Engineer: The target is a putative transcriptional activator from Rhodobacterales.

Target sequence: MRTMFEIAGRAPIFRHVPPPDLERLLQRSSVRQLDRGACVYLQGEEAHSLFVVLEGWVKTYRMTPCGNEAVVGIFTKSDSFGEEAALGNQNFVAGAEAVSQGIVLQIDAQVLTQALSGDMVLCQSVLAGAMESNRCLVEHVEQLKSHTGGQRIADFLISLCGDKSGNCTVILPYDKVLIAAWLGMKPESLSRAFRRLKAYGVTIQKDHAIIESVERLAHYADEDPAESWSAKNDCKAERCIGSN

Starting nanobody, numbered sequentially along its chain: QVQLQESGGGLVQPGGSLRLSCAASGFTVSDYWMSWVRQAPGEGREWVSYIFPKTDSTYYADSVKGRFTIARDNVKNTLYLLMDSLKSDDTAVYYCARSSSNRIPLSNFDGLDVWGQGTQVTVSS

Predicted starting complex, target first:
Amino acid sequence: MRTMFEIAGRAPIFRHVPPPDLERLLQRSSVRQLDRGACVYLQGEEAHSLFVVLEGWVKTYRMTPCGNEAVVGIFTKSDSFGEEAALGNQNFVAGAEAVSQGIVLQIDAQVLTQALSGDMVLCQSVLAGAMESNRCLVEHVEQLKSHTGGQRIADFLISLCGDKSGNCTVILPYDKVLIAAWLGMKPESLSRAFRRLKAYGVTIQKDHAIIESVERLAHYADEDPAESWSAKNDCKAERCIGSN
Amino acid sequence: QVQLQESGGGLVQPGGSLRLSCAASGFTVSDYWMSWVRQAPGEGREWVSYIFPKTDSTYYADSVKGRFTIARDNVKNTLYLLMDSLKSDDTAVYYCARSSSNRIPLSNFDGLDVWGQGTQVTVSS
């Protein structure tokens, strides 16, 4: 059995907060169920809340006037989102939508802001979480600029495995179109890359991927005709998908 | 008419077990967030557990984690609370409650729109 406060306590912004203090803070929150496709907030909306995913998947995205969507974040269990606008007393710079059935903890921005003004441990924890998110964003930008589509998929799958080694099975909670958008690829290129990854021990079945060896897949993800330096274990071995 | 009726409370020795039942009428239990809430003598209400309709996810207060189990029987349209390893601190009136909202505040009980009458659980020390 799990409590929601244990799940929320793993979020980078709360990771260094003592559990009793975190529980006291978060008891003023709401639990909110989301159907797939449910709007959490709209781009440009005033930010009165931030969120932690307890179960399921949420995307953040920006829309052009022509209706084109750019996915700018993907969040799952123990990830937070919306805090940058909420803590800055600003409008959300992206929309947020549930991409699977799920559950979020909704935290009042004013409650958290008031707690920050009097709690240095909370402040340090939030700052550490912001720095981790920034590092993960830098890694994602590097991948978009320097990795092939196949390598981006490999990095994505490895990030879903977390600290696991050897055999790993991961759930793919959203369709190929969304995955391709996050990785900066067309859907047909994603399909070709999945087929190519079979040679490296990856099998896609319905809504999950079976990875025979995380180590073998990581080796492929690191292949580059030009030598590359690696920040991989700092970000790619951690869950860097959906960093705000 | 929408109603909830608890039963199964009583007197039990420390370390004992009880099963509380909550019969629902006028709605389908599996379609709603269902909760157990308790109130000890002279104290405020406390969330004990709840179960979600679509994901079947369950959540528990830290004070009961590992000892209590929330469950439902869709055939009987009944919510259960299975209580093991009971302690004197578990002495309270236990209520089942329904939410029709997709959001439940944790700081109060305003999100719960239908309540049962409650059943007394007494753990003698």

Analyst: Every structure and every effect on binding here is computed, not measured.

Engineer: In the first round, is the binder edit Y50K likely to make it stickier toward the target?

Analyst: No, likely far less sticky, so Y50 stays. This CDR2 tyrosine rests against target M4, and with lysine no reliable pose emerges. A charged, flexible chain is probably a poor substitute for a ring beside that nonpolar methionine.

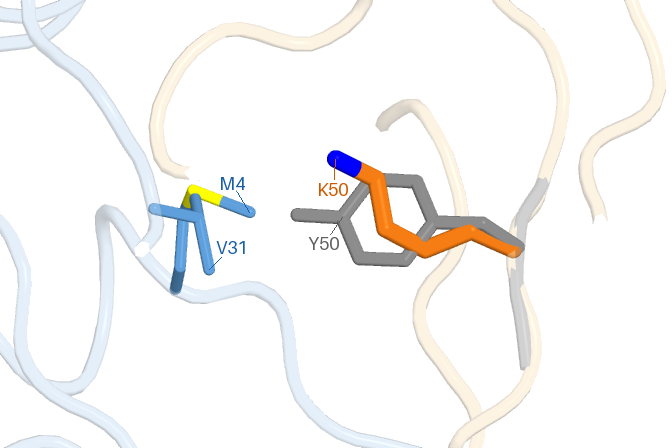
Y50K overlaid on the earlier pose near target M4 and V31, with the old side chain gray, the new one orange and target residues blue. The close-ups each come from a single predicted structure, whose polar contacts are dashed; a bond that most other predictions lack is treated as absent in the text.

Engineer: Would the P105S variant be expected to bind better or worse than the running best?

Analyst: Better, by prediction, and it is carried forward. Proline and serine at this CDR3 position both only graze target S29 and S30, so local contacts don't explain the gain. Elsewhere, binder W47 reaches target M4, binder Y59 trades target T3 for L54 and E55, and binder F52 leaves target V31. Removing proline's backbone constraint may let the binder settle differently.

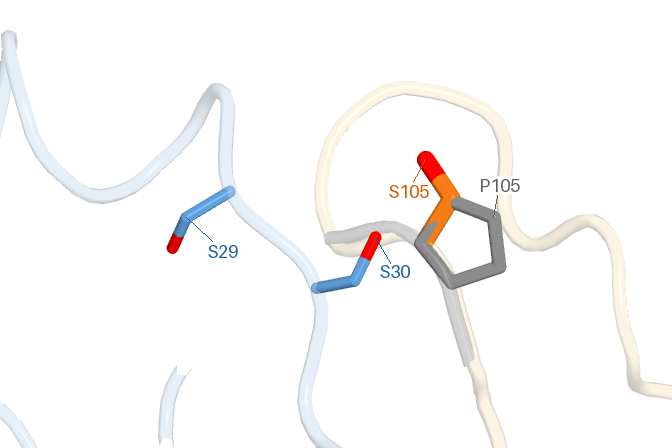
P105S beside target S29 and S30.

Engineer: Tell me whether predicted binding rises after Y59D.

Analyst: No, it is predicted to fall steeply, so Y59 remains. The CDR2 tyrosine lies against target M4, L54 and I103, and hydrogen-bonds to target E55 and the L54 backbone. Aspartate reaches only target T3 and M4, bonding to the latter's backbone, while binder W47 loses target M4. A short, charged side chain probably leaves this hydrophobic patch poorly covered.

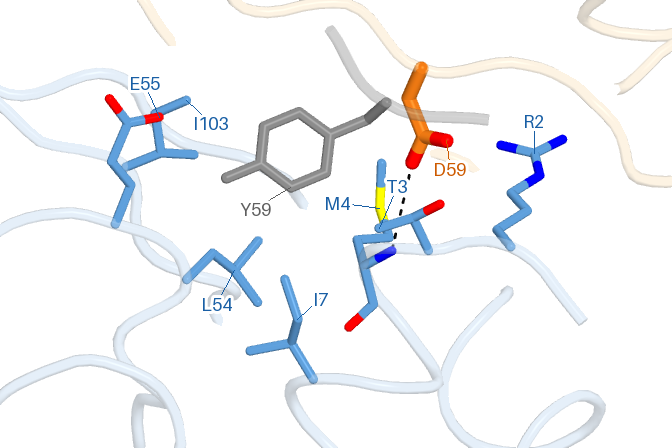
Y59D with target residues including T3, M4, L54, E55 and I103.

Engineer: Does R103I reduce modelled binding?

Analyst: No, modelled binding increases, making this the running best. The CDR3 arginine lies along target S30 and R32 and hydrogen-bonds to that serine. Isoleucine keeps both neighbours without the bond. It may help by removing a positive charge beside target R32 while offering a nonpolar surface to that residue's hydrocarbon stem.

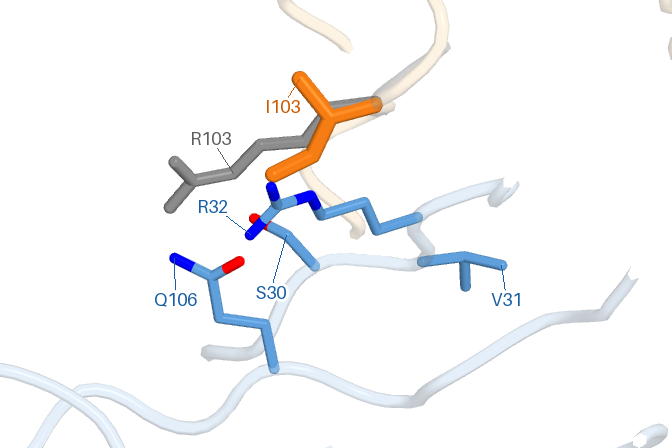
R103I near target S30, V31, R32 and Q106.

Engineer: Is S107I likely to make the binder stickier?

Analyst: No, likely less sticky, and serine stays. The backbone of this CDR3 serine hydrogen-bonds to the backbone of target Q27, whereas isoleucine loses that link and leans on target R28. Binder K54 also loses its salt bridge to target D35, and binder K54 and T55 leave target Q101. The branched bulk may shift how the binder sits.

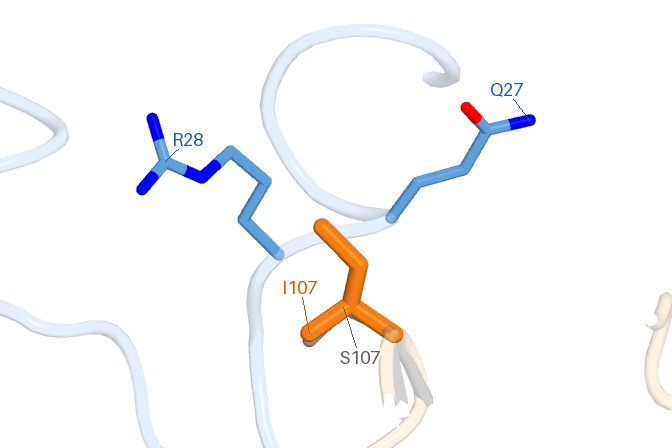
S107I beside target Q27 and R28.

Engineer: Should Y59F bind better or worse than the running best in the predictions?

Analyst: Neither; predicted binding is about the same, so the edit isn't adopted in this round. Phenylalanine gives up the hydrogen bond to target E55, keeps target M4 and I103, and adds target I7 and L54. Set beside the aspartate result, this suggests the ring matters more than the hydroxyl. Binder K54 and T55 lose the same contacts as with S107I, so those losses alone may not explain that decline.

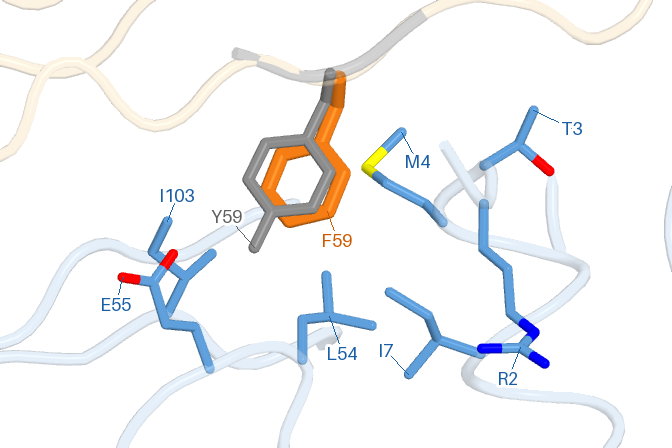
Y59F with target residues including M4, I7, L54, E55 and I103.

Engineer: Does computed binding rise after the binder edit I103Q?

Analyst: No, computed binding falls, and isoleucine is retained. Glutamine touches the same target S30 and R32, and binder K54 slips off target Q101, so the contacts explain little. With both arginine and glutamine behind isoleucine, I infer a preference for a compact, nonpolar side chain, beyond simply avoiding positive charge.

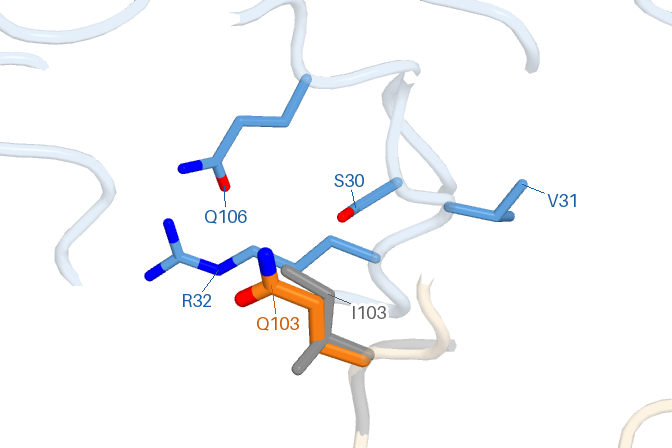
Binder I103Q near target S30, V31, R32 and Q106.

Engineer: Do N102Y, I103W and L106H together reduce predicted binding?

Analyst: Yes, the predicted drop is large, and none is kept. In the running best's CDR3, N102 pairs backbones with target Q33, and I103 sits against target S30 and R32. Binder L106 nestles among target M4, F5, S29 and V31, pairing backbones with that serine. The variant has no dependable pose. Bulky rings could disrupt the pairing, or histidine could be too polar for leucine's site, but no single edit can be blamed.

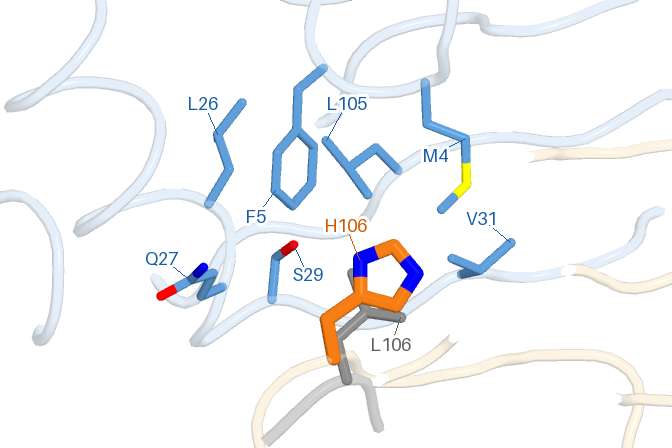
L106H overlaid on the earlier pose, with target residues including M4, F5, S29 and V31.

Engineer: Is S57Y likely to give a stickier binder?

Analyst: No, likely a much less sticky one, so S57 stays. Either residue at this CDR2 position hydrogen-bonds to target E55. With tyrosine, however, binder W47, F52 and T55 lose target M4, Q33 and Q101 respectively, though binder P53 gains target Q33. Making that bond from a much longer side chain may push neighbouring residues away.

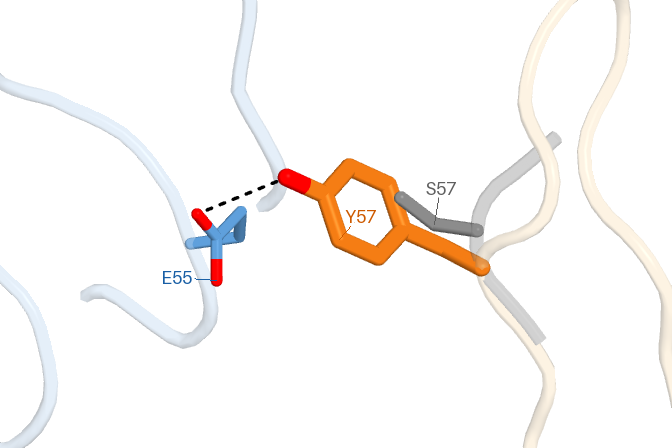
S57Y beside target E55.

Engineer: Would you expect S107A to bind better or worse than the running best?

Analyst: Neither; expected binding is about level, and the running best stands. Alanine preserves the backbone hydrogen bond to target Q27. The serine hydroxyl therefore looks dispensable, and the contrast with isoleucine suggests that small size is what suits this position.

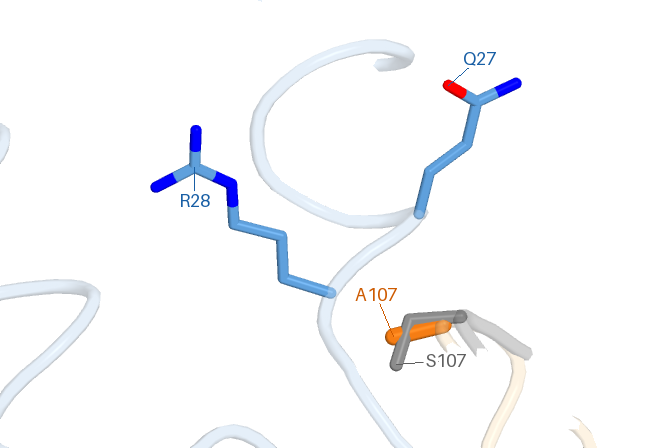
S107A beside target Q27 and R28.

Engineer: Tell me whether modelled binding rises with W33Y.

Analyst: No, modelled binding falls sharply, so tryptophan remains. In CDR1, it spans target V31 and Q33. Tyrosine adds a hydrogen bond to that glutamine but loses the valine. Binder W47, K54 and Y59 also lose target M4, Q101 and E55 respectively. The new polar bond apparently cannot replace the coverage of the broader ring.

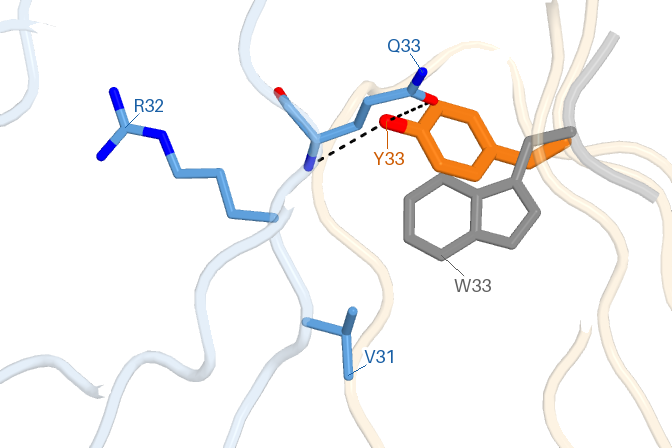
W33Y near target V31, R32 and Q33.

Engineer: Do the binder edits S30G, P53A and Y59F together reduce computed binding?

Analyst: No, computed binding increases, and all are carried forward. Binder position 30, in CDR1, has no persistent target contact before or after. In CDR2, P53 only brushes target Q33, while alanine hydrogen-bonds to it through the backbone, plausibly using the amide hydrogen that proline lacks. Binder F59 again covers target M4, I7, L54 and I103 without the E55 bond, and binder K54 lets go of target D35 and Q101. Y59F alone makes little difference, so the other edits or the combination probably matter, but their shares can't be separated.

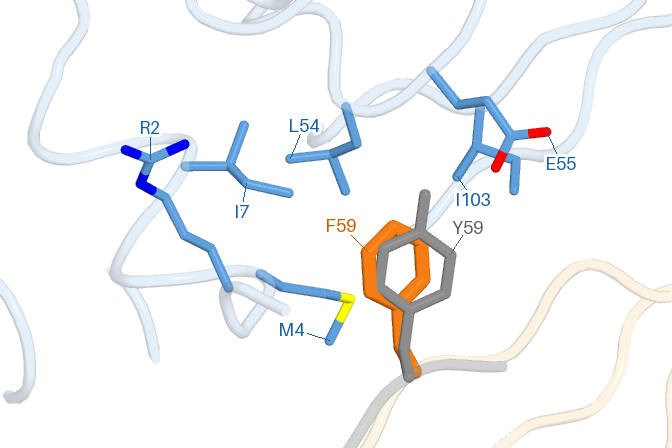
Y59F with target residues including M4, I7, L54 and I103.

Engineer: Is I104L likely to make the binder stickier?

Analyst: No, likely unchanged, so I104 stays. Both residues at this CDR3 position pair backbones with target V31, which needs no particular branching of the side chain. Binder K65 and S107 lose their hydrogen bonds to target M1 and Q27 at no evident net cost, suggesting that neither bond is essential.

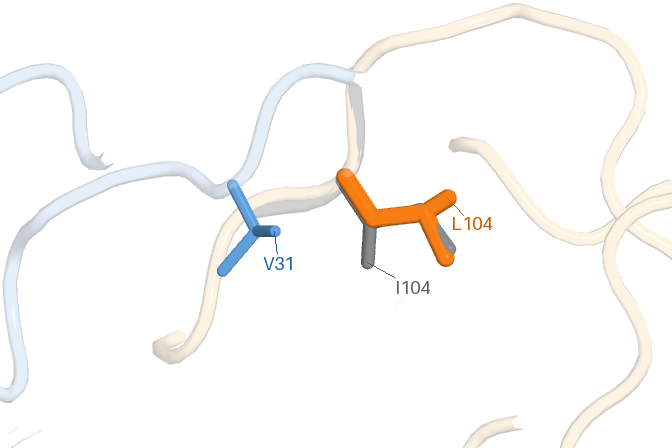
I104L beside target V31.

Engineer: Would F52P, A53P and F59Y together be predicted to bind better or worse than the running best?

Analyst: Far worse in the prediction, and the set is dropped. In CDR2, F52 bridges target V31, Q33 and I103, of which proline keeps only I103. Binder P53 touches target Q33 without alanine's hydrogen bond, and binder Y59 retains only target M4. Since A53P and F59Y restore residues tolerated earlier, losing the F52 ring is the main suspect, though this round doesn't isolate it.

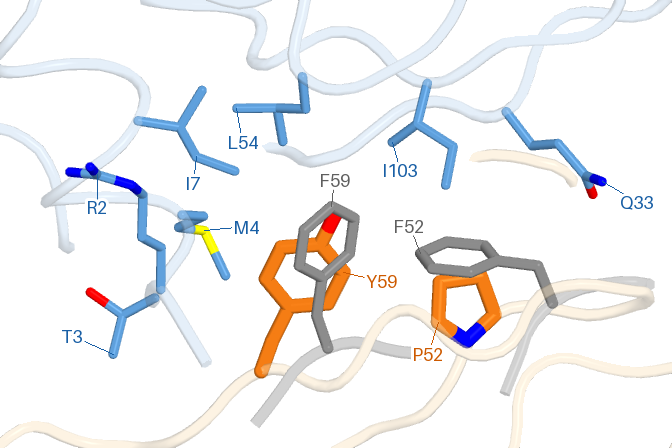
F59Y and F52P with target residues including M4, I7, Q33, L54 and I103.

Engineer: Which design is best overall?

Analyst: The one carrying S30G, P53A, Y59F, R103I and P105S. It is predicted to bind far better than the start, with a confidently modelled interface.

Final sequence: QVQLQESGGGLVQPGGSLRLSCAASGFTVGDYWMSWVRQAPGEGREWVSYIFAKTDSTFYADSVKGRFTIARDNVKNTLYLLMDSLKSDDTAVYYCARSSSNIISLSNFDGLDVWGQGTQVTVSS

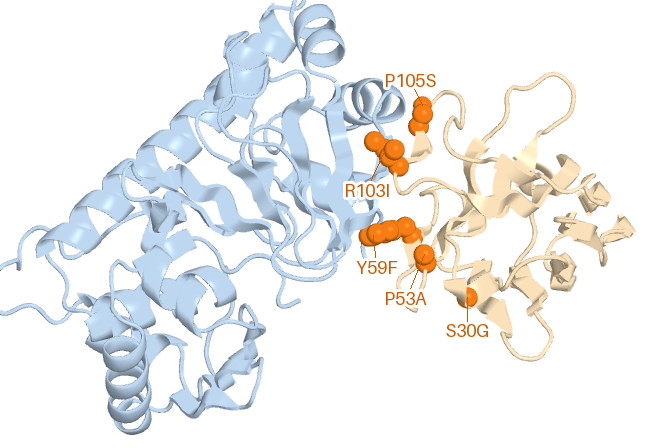
The final complex, with the target pale blue, the binder pale orange and side chains that differ from the start as orange spheres.

Engineer: What does this target want from a binder?

Analyst: The predictions favor aromatic cover over its hydrophobic surface: binder W33, Y50 and F52 around target M4, V31 and Q33, and phenylalanine or tyrosine at binder 59 against target M4 and I103. They also favor a CDR3 whose N102, I104 and L106 pair backbones with target Q33, V31 and S29, with the leucine tucked against target M4 and F5.

Elsewhere on the binder, they prefer isoleucine at 103, serine over proline at 105, and small residues at 57 and 107, while 104 accepts isoleucine or leucine. G30 and A53 are supported only as part of a combination. They disfavor lysine at 50, aspartate at 59, a smaller ring at 33, bulk at 57 or 107, and the combined edits that put proline at 52 or rings at 102, 103 and 106.